# An antibody Fv against P53 and DNA damage-regulated protein 1

The target is P53 and DNA damage-regulated protein 1 from Trypanosomatidae.

Target sequence: MEKDLDAERANIEIAAEEVAEAKQYLIDLDRRKNQYREARRKILSTQPEEDLWILSGGSTFVSCELSHSDTLKYFEWRLQQCDNEIEEAREDLKLKVAALAELEGADSALARLYEGFKLKEMP

Starting antibody, numbered sequentially along each chain: VH: QVQLQESGPGLVKPSETLSLTCTVSGFSISSYYWHWVRQAPGKGLEWLGVIYTNGDAYYNTPFTSRLTISVDTSKNQFSLKLSSVTAADTAVYYCARSWTIYLDHWGQGTLVTVSS VL: EIVLTQSPDFQSVTPKEKVTITCRASQSSSTSPHWYQQKPDQSPKLLIKHAKFPASGIPSRFSGSGSGTDFTLTINSLEAEDAATYYCQQEYLAKFTFGQGTKLEIK

In silico complex, binder last:
């Protein structure tokens, strides 16, 4: 009995930590997408024969390895990958929130999303 | 369940073209990005290339002149053609899937031997 | 172009020990590497995505960490079934690169 409650509490703490990490990751992805959008805008305003120097991802990203048109294609692709990652991260967060709610039981804030069944059966 | 299955000849003669097909089940091929990866016997993984939903393919640098990746949406398949093969192209060839930038599903692999 | 260098190339390990594998990128990237496990005669399997997020169904003993150019895969309390070759992989400028691999064997 006590051993099961200690294990349950530890599992709840782990699940809560995963929710917090998933939320922070989503924030970081949104910031990264904005940085790529800014980089793409700068590339669009740069003439093809000019050297490209781009700050990206919170570190200096120097894109001298690619032509102007290939650099533009890369950042267009990168923006799509950011959108895909954000979609994945939102689904992951949703699953982790649901898992935390299941571990916390009927009195959690998340259990109120399922009010119709669980509150009726509470003592 | 998503399943990827490589198919094609297991033996190819030098200077000929290696041709493989990956058959995809469980998802539409136009919904994801599709990769080829190979592994020479006793060696590590080597990424060959990817084809994206807009029809663009990107190839690992050593293969840009020899490698073509294509898609057949009516058969839910994508293919690899590697021209002018040598013994160095002997490897297990894998097809794989990505939604973002990691390979979340892999085929079982098929050994292709380049020998006279 | 980015090169991923793993360390060590090979390690013989005892069950229940903690194992650490490193992956060093030759230059920084805006994305983080992913880790794969390949057991003998099997296809690679995604283990850790984006340096630190376990894939679905991966045991809690596996974890990833790191930033910049230095990344680490950790196996807390190794099990016999963990005998495999481990690869890191990273995307850079729309191209994918694998590390050379780290083979773990059980003593």
């Amino acid at each position: 009995m006590e051993k099961d409650l200690d294990a349950e509490r530890a599992n709840i703490e782990i699940a809560a930590e995963e929710v917090a990490e998933a939320k922070q990751y989503l924030i970081d992805l949104d910031r990264r997408k904005n940085q790529y959008r800014e980089a793409r805008r700068k590339i669009l305003s740069t003439q093809p024969e000019e050297d490209l120097w781009i700050l990206s991802g919170g570190s200096t990203f120097v894109s001298c390895e690619l032509s102007h048109s290939d650099t533009l294609k890369y950042f267009e692709w990168r923006l799509q990958q950011c959108d895909n990652e954000i979609e994945e991260a939102r689904e992951d967060l949703k699953l982790k929130v649901a898992a935390l709610a299941e571990l916390e039981g009927a009195d959690s804030a998340l259990a109120r999303l399922y009010e119709g069944f669980k509150l009726k059966e509470m003592p | 369940q998503v399943q990827l299955q490589e198919s094609g000849p297991g033996l190819v003669k030098p200077s000929e073209t290696l041709s493989l097909t990956c058959t995809v089940s469980g998802f539409s091929i136009s919904s994801y990005y599709w990769h080829w990866v190979r592994q020479a016997p006793g060696k590590g993984l080597e990424w060959l290339g990817v084809i994206y939903t807009n029809g663009d393919a990107y190839y690992n640098t050593p293969f840009t002149s020899r490698l073509t990746i294509s898609v057949d949406t009516s058969k839910n398949q994508f293919s690899l053609k590697l021209s002018s093969v040598t013994a160095a192209d002997t490897a297990v060839y894998y097809c794989a899937r990505s939604w973002t930038i990691y390979l979340d599903h892999w085929g079982q692999g098929t050994l292709v031997t380049v020998s006279s | 172009e980015i090169v991923l260098t793993q360390s060590p190339d090979f390690q013989s390990v005892t069950p229940k020990e903690k194992v650490t594998i490193t992956c060093r990128a030759s230059q920084s990237s805006s994305t983080s590497p992913h880790w794969y496990q390949q057991k003998p005669d099997q296809s690679p399997k995604l283990l850790i995505k984006h340096a630190k997020f376990p894939a679905s169904g991966i045991p809690s003993r596996f974890s990833g960490s790191g930033s910049g150019t230095d990344f680490t895969l950790t196996i807390n309390s190794l099990e016999a079934e963990d005998a495999a070759t481990y690869y890191c992989q990273q995307e850079y400028l729309a191209k994918f690169t694998f590390g050379q691999g780290t083979k773990l064997e059980i003593k």

Every structure and every effect on binding described here is a computer prediction, not a measurement.

## Around target Trp77 and Tyr25

What does light-chain Glu91Arg, a charge reversal in CDR-L3, do?

Result: The mutant scores far below the parent sequence, the best design so far, and is dropped. Light-chain Glu91 lies against target Trp77 and forms a salt bridge with target Arg78. Arginine would plausibly repel that partner, though the mutant yields no reliable structure to check.

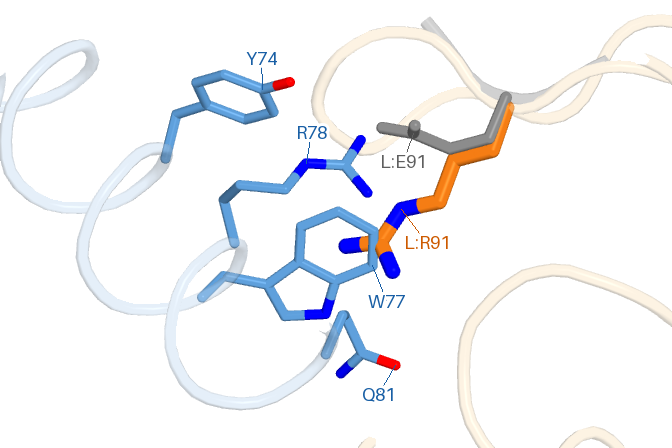
Light-chain Glu91Arg laid onto the earlier pose, with the old side chain gray, the new one orange and target Tyr74, Trp77, Arg78 and Gln81 blue. Only one of the repeated predictions is pictured each time, with dashes for its possible hydrogen bonds; the text counts only contacts that most of the models share.

Does removing a hydroxyl from CDR-H2, with heavy-chain Tyr52Phe, matter?

Result: Predicted binding is about the same, and tyrosine stays. Either ring rests against target Trp77, suggesting that the hydroxyl adds little.

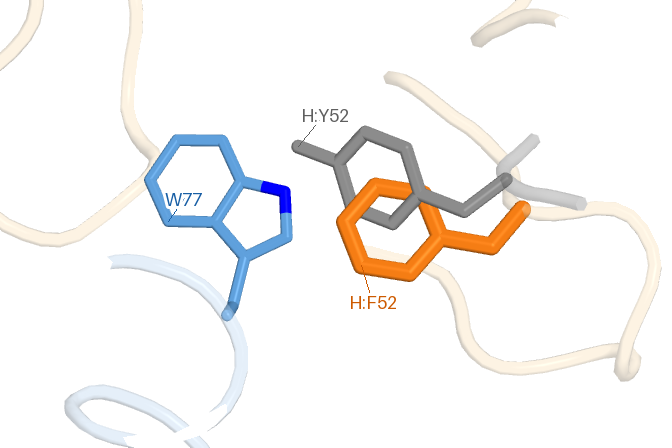
Heavy-chain Tyr52Phe beside target Trp77.

What about adding a hydroxyl to CDR-L2, with light-chain Phe53Tyr?

Result: This too scores level with the parent sequence and is not kept. Tyrosine preserves the contact with target Tyr25, reaches Glu21 and Gln24, and hydrogen-bonds to Asp28. Losses elsewhere, including the salt bridge from light-chain Lys49 to target Glu88, may cancel these gains.

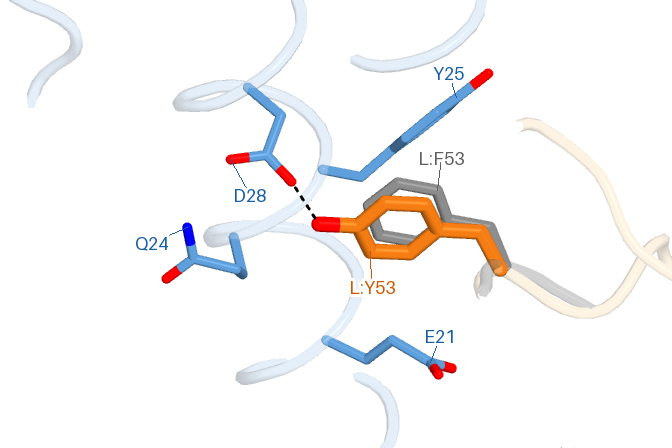
Light-chain Phe53Tyr near target Glu21, Gln24, Tyr25 and Asp28, with the old binder laid onto the new pose.

How does heavy-chain Tyr33Val + light-chain Phe53Leu fare, with aliphatic side chains in CDR-H1 and CDR-L2?

Result: It is predicted to bind far worse and is discarded. In the parent sequence, heavy-chain Tyr33 touches and hydrogen-bonds to target Gln81, while light-chain Phe53 meets target Tyr25. Valine cannot supply that hydrogen bond, but the mutant cannot be placed reliably and the two effects are not separated.

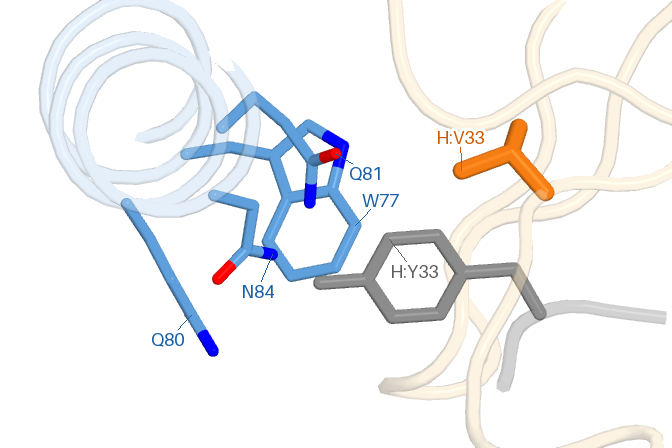
Heavy-chain Tyr33Val with target Trp77, Gln80, Gln81 and Asn84.

What follows from a longer side chain in CDR-L1, light-chain Ser28Met?

Result: The mutant scores alongside the parent sequence, which stands. Serine only grazes target Ser59, and methionine finds no lasting partner.

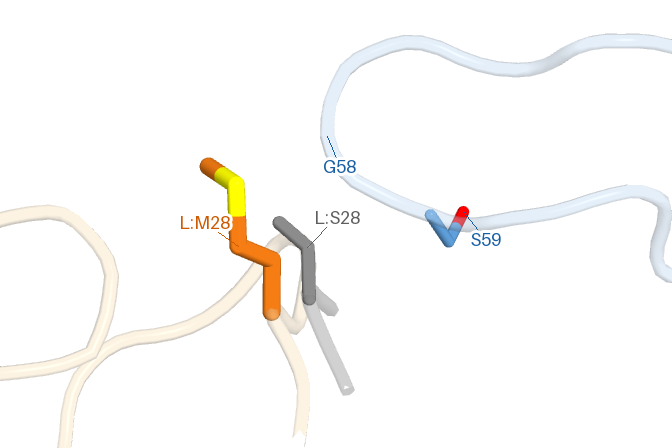
Light-chain Ser28Met near target Gly58 and Ser59.

## Along the target helix from Lys73 to Glu88

What happens when another CDR-H2 tyrosine loses its hydroxyl, in heavy-chain Tyr58Phe?

Result: The mutant is predicted to bind better and becomes the parent sequence. Tyrosine has no steady contact here, whereas phenylalanine settles against target Lys73, Tyr74 and Trp77, and the backbone of heavy-chain Ala57 gains a hydrogen bond to that lysine. A less polar ring is probably easier to bury among aromatics and a lysine's hydrocarbon stem.

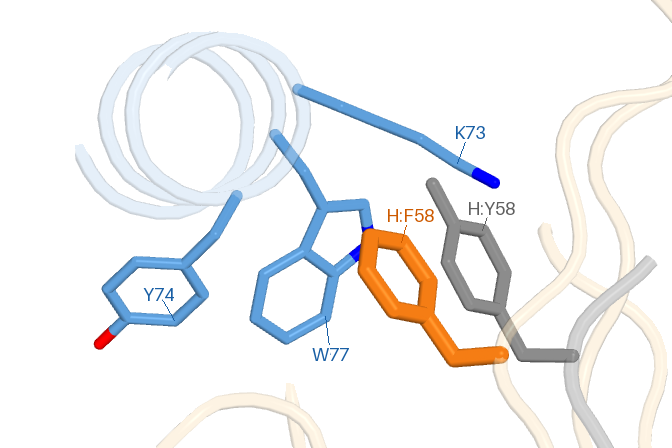
Heavy-chain Tyr58Phe with target Lys73, Tyr74 and Trp77.

Suppose CDR-H3 and the light-chain framework trade side chains: what does heavy-chain Tyr102Lys + light-chain Lys49Tyr give?

Result: Predicted binding hardly moves, and neither change is kept. Heavy-chain Lys102 replaces the tyrosine's packing and hydrogen bond to target Glu88 with a salt bridge, while light-chain position 49 gives up its own bridge to that glutamate. The charge pairing seems simply to switch chains.

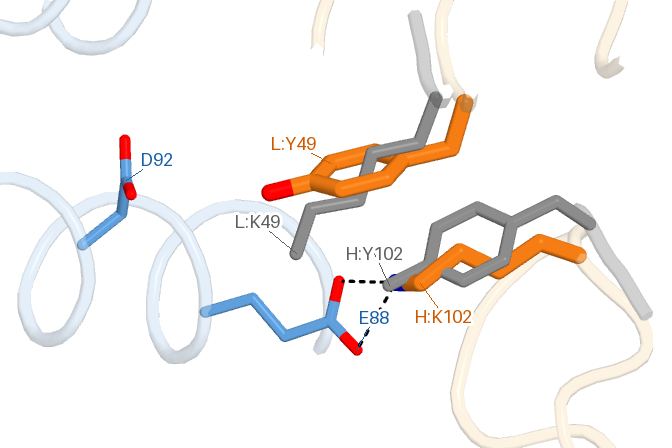
Heavy-chain Tyr102Lys + light-chain Lys49Tyr near target Glu88 and Asp92.

How do two beta-branched residues, heavy-chain Tyr33Ile + light-chain Phe53Thr, compare with the rings they replace?

Result: The pair scores far below the parent sequence and is rejected, with no dependable structure. It removes the heavy-chain ring that meets target Trp77 and Gln81 and the light-chain ring that meets target Tyr25. Like valine, isoleucine has no hydroxyl to offer Gln81, which may be part of the cost.

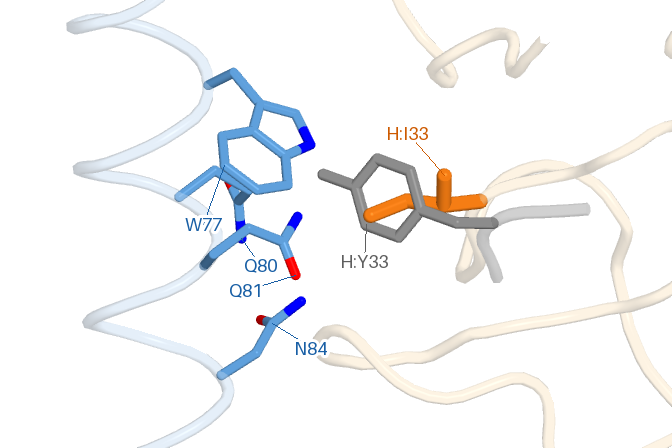
Heavy-chain Tyr33Ile with target Trp77, Gln80, Gln81 and Asn84.

What does proline do in CDR-H2, as heavy-chain Phe58Pro?

Result: This mutant is predicted to bind far worse, so phenylalanine remains. No trustworthy complex emerges. Proline removes the ring lying on target Lys73, Tyr74 and Trp77, and may also distort the antibody backbone.

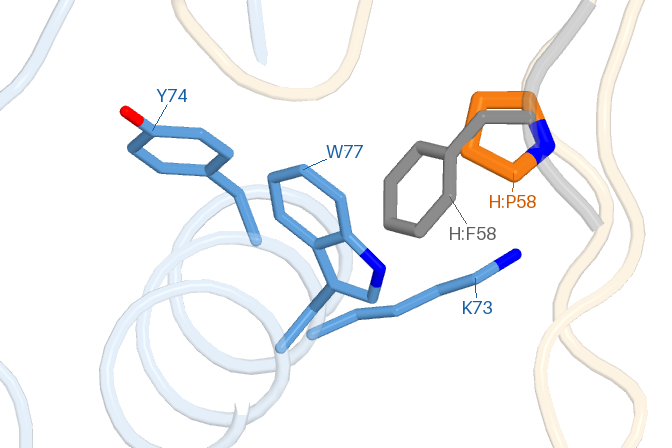
Heavy-chain Phe58Pro laid onto the earlier pose, beside target Lys73, Tyr74 and Trp77.

What if both CDR3 loops change, with heavy-chain Ile101Ser + light-chain Phe96Met?

Result: The mutant scores below the parent sequence and is set aside. Serine only brushes target Gln81, where isoleucine sits snugly, and methionine loses phenylalanine's contact with target Trp77. Thinner packing along the helix is a likely cause, through either change or both.

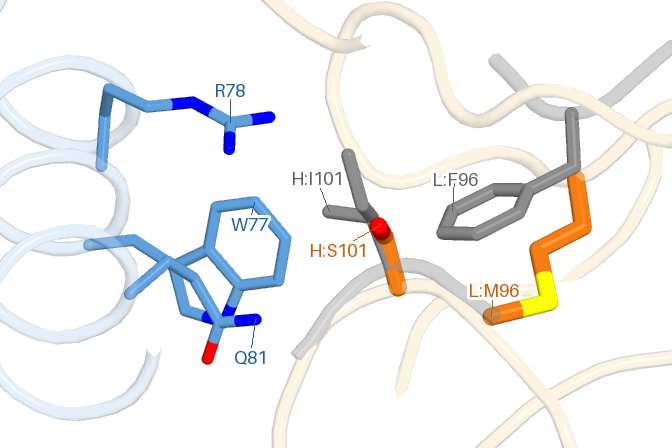
Heavy-chain Ile101Ser + light-chain Phe96Met with target Trp77, Arg78 and Gln81.

Where does a more hydrophobic CDR-L3, light-chain Glu91Ile + Leu93Trp, rank?

Result: It is predicted to bind worse and is not kept. Leucine touches target Tyr74, and tryptophan adds target Ile54, Cys64, Leu66 and Phe75. Isoleucine still meets target Trp77 but loses the Arg78 salt bridge, and hydrogen bonds elsewhere disappear, including that from heavy-chain Tyr33 to target Gln81. The wider packing apparently does not repay the polar losses.

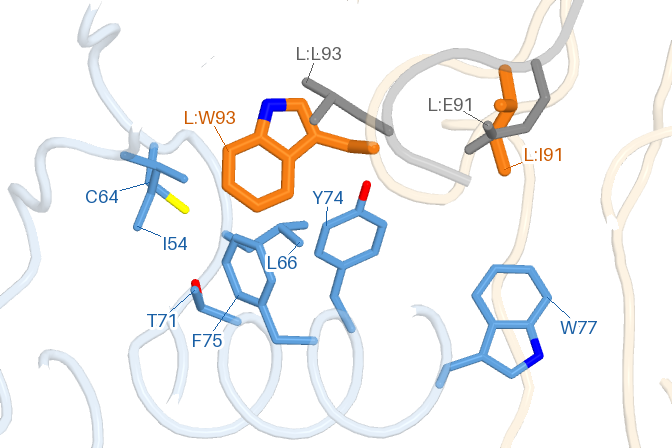
Light-chain Glu91Ile + Leu93Trp with target residues including Ile54, Leu66, Tyr74, Phe75 and Trp77.

## CDR-H2 and the light-chain side of the site

What comes of heavy-chain Ala57Thr + light-chain Ser30Asp, in CDR-H2 and CDR-L1?

Result: The pair scores above the parent sequence, and both changes go forward. Light-chain Asp30 keeps serine's hydrogen bonds to target Arg32 and Tyr36 and adds bonds to the side chain and backbone of target Ser59. Heavy-chain Thr57 loses alanine's backbone bond to target Lys73 in this model, while heavy-chain Tyr33 gains a hydrogen bond to target Asn84. A carboxylate plausibly suits the donors around Ser59, though its effect is not isolated.

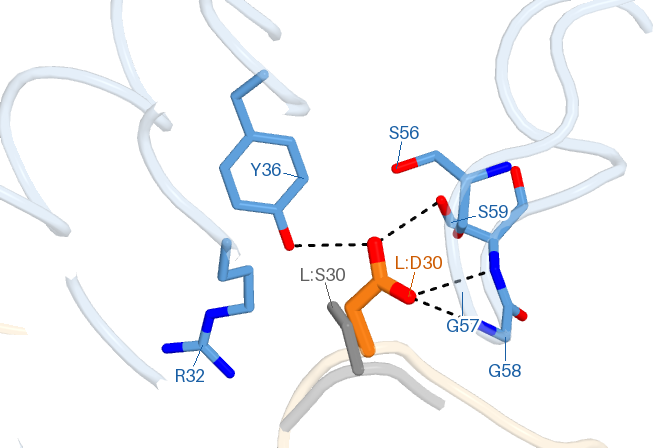
Light-chain Ser30Asp with target Arg32, Tyr36 and Ser56 through Ser59.

And heavy-chain Phe58Ile + light-chain Asp30Arg, in the same loops?

Result: This mutant falls far below the parent sequence and is dropped. Its placement is uncertain, so only the old contacts offer clues. Isoleucine lacks the ring that covers target Lys73 and Trp77, and arginine replaces the partner of target Tyr36 and Ser59 with a positive charge near Arg32. Either could hurt.

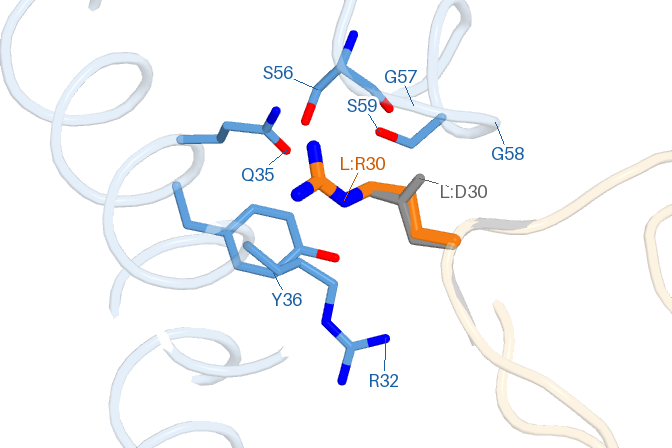
Light-chain Asp30Arg laid onto the earlier pose, near target Arg32, Gln35, Tyr36 and Ser59.

What happens when heavy-chain Tyr52Met + light-chain Phe53Asn removes a ring from each CDR2?

Result: The mutant is predicted to bind better and becomes the parent sequence. Methionine still lies against target Trp77, without tyrosine's hydrogen bond to it, while asparagine leaves target Tyr25 and only skims Lys96. Heavy-chain Tyr33 now contacts target Trp77 and Gln80 and hydrogen-bonds to the latter. Flexible methionine may let that ring settle, but the credit belongs to the pair.

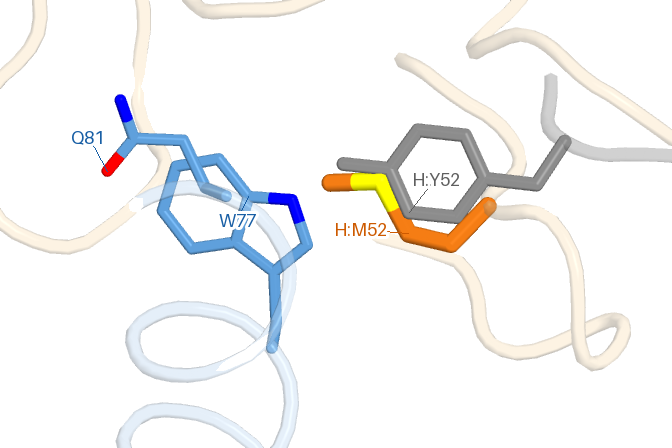
Heavy-chain Tyr52Met beside target Trp77 and Gln81.

What does restoring two starting residues, heavy-chain Met52Tyr + light-chain Asp30Ser, do?

Result: It scores below the parent sequence, so methionine and aspartate stay. Tyrosine still touches target Trp77, and serine keeps the bonds to target Arg32 and Tyr36 but not the contact with Gly57. Heavy-chain Tyr33 loses its recently gained contacts with target Trp77 and Gln80, consistent with heavy-chain position 52 influencing how it sits.

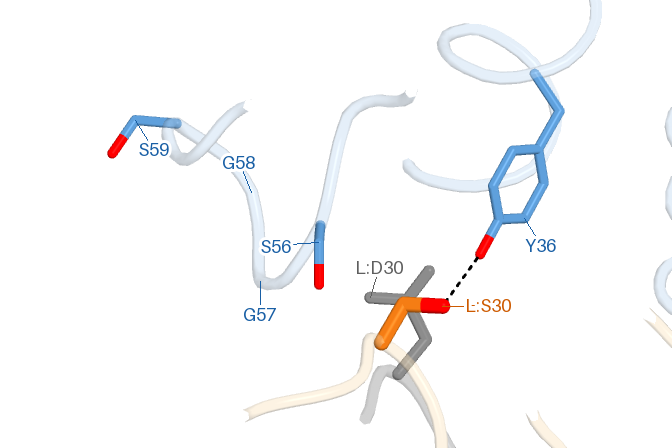
Light-chain Asp30Ser with target Tyr36 and Ser56 through Ser59.

Does a longer amide in CDR-L2, light-chain Asn53Gln, make a difference?

Result: Predicted binding is essentially unchanged, and asparagine is retained. A glancing contact with target Lys96 gives way to an equally faint one with Tyr25.

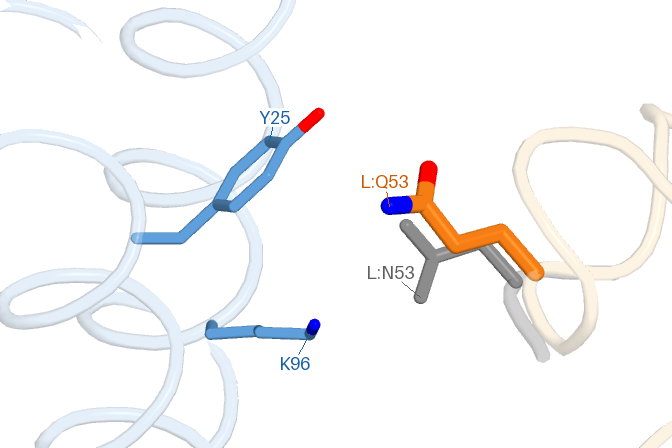
Light-chain Asn53Gln near target Tyr25 and Lys96.

How does CDR-L1 respond to two large aromatics, light-chain Asp30Tyr + Thr31Trp?

Result: The mutant scores on a par with the parent sequence and is not adopted. Threonine scarcely reaches target Arg78, whereas tryptophan spreads across target Leu29, Tyr36, Arg78, Gln81, Cys82 and Glu85 and hydrogen-bonds to Tyr36. Tyrosine leans on target Arg32 but gives up aspartate's hydrogen bonds, so gain and loss may balance.

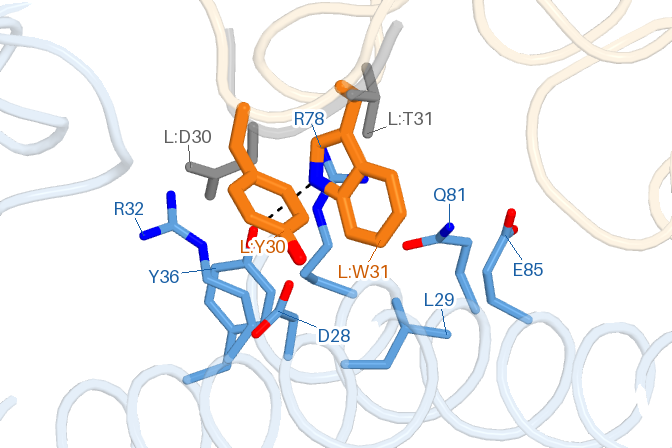
Light-chain Asp30Tyr + Thr31Trp with target residues including Leu29, Arg32, Tyr36, Arg78 and Glu85.

## The whole interface

The best design carries heavy-chain Tyr52Met + Ala57Thr + Tyr58Phe and light-chain Ser30Asp + Phe53Asn. It is predicted to bind far better than the starting antibody, with moderate confidence in the modelled interface.

Final sequence: VH: QVQLQESGPGLVKPSETLSLTCTVSGFSISSYYWHWVRQAPGKGLEWLGVIMTNGDTFYNTPFTSRLTISVDTSKNQFSLKLSSVTAADTAVYYCARSWTIYLDHWGQGTLVTVSS VL: EIVLTQSPDFQSVTPKEKVTITCRASQSSDTSPHWYQQKPDQSPKLLIKHAKNPASGIPSRFSGSGSGTDFTLTINSLEAEDAATYYCQQEYLAKFTFGQGTKLEIK

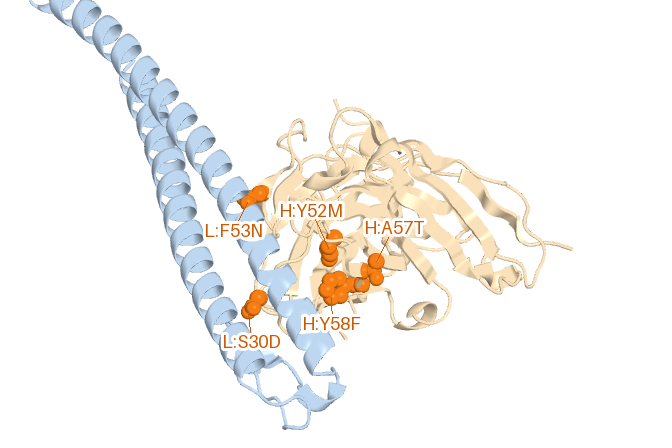
The final complex, with the target pale blue, the antibody pale orange and side chains that differ from the start as orange spheres.

What, then, does this target want? The predictions favor close packing around target Trp77. Phenylalanine at heavy-chain position 58 has the clearest support, since it improves predicted binding as a lone change. Heavy-chain Met52, Ile101 and Tyr33 also cover this helix, with the tyrosine hydrogen-bonding to target Gln80 and Asn84, although the evidence for each comes from paired changes.

Around that patch, the predictions favor matched polar groups: light-chain Glu91 opposite target Arg78, a lysine within reach of target Glu88, and probably light-chain Asp30 beside target Arg32 and Tyr36. Light-chain positions 28 and 53 appear tolerant. That makes heavy-chain Tyr33 the likelier source of the large losses when it is replaced together with light-chain Phe53.

The predictions argue against arginine at light-chain position 91 and proline at heavy-chain position 58. Less directly, they disfavor beta-branched residues at heavy-chain position 33 and arginine at light-chain position 30. Neither mutant that trades a salt bridge or hydrogen bonds for broad tryptophan packing scores above its parent sequence, so added bulk is best tried with those polar contacts left intact.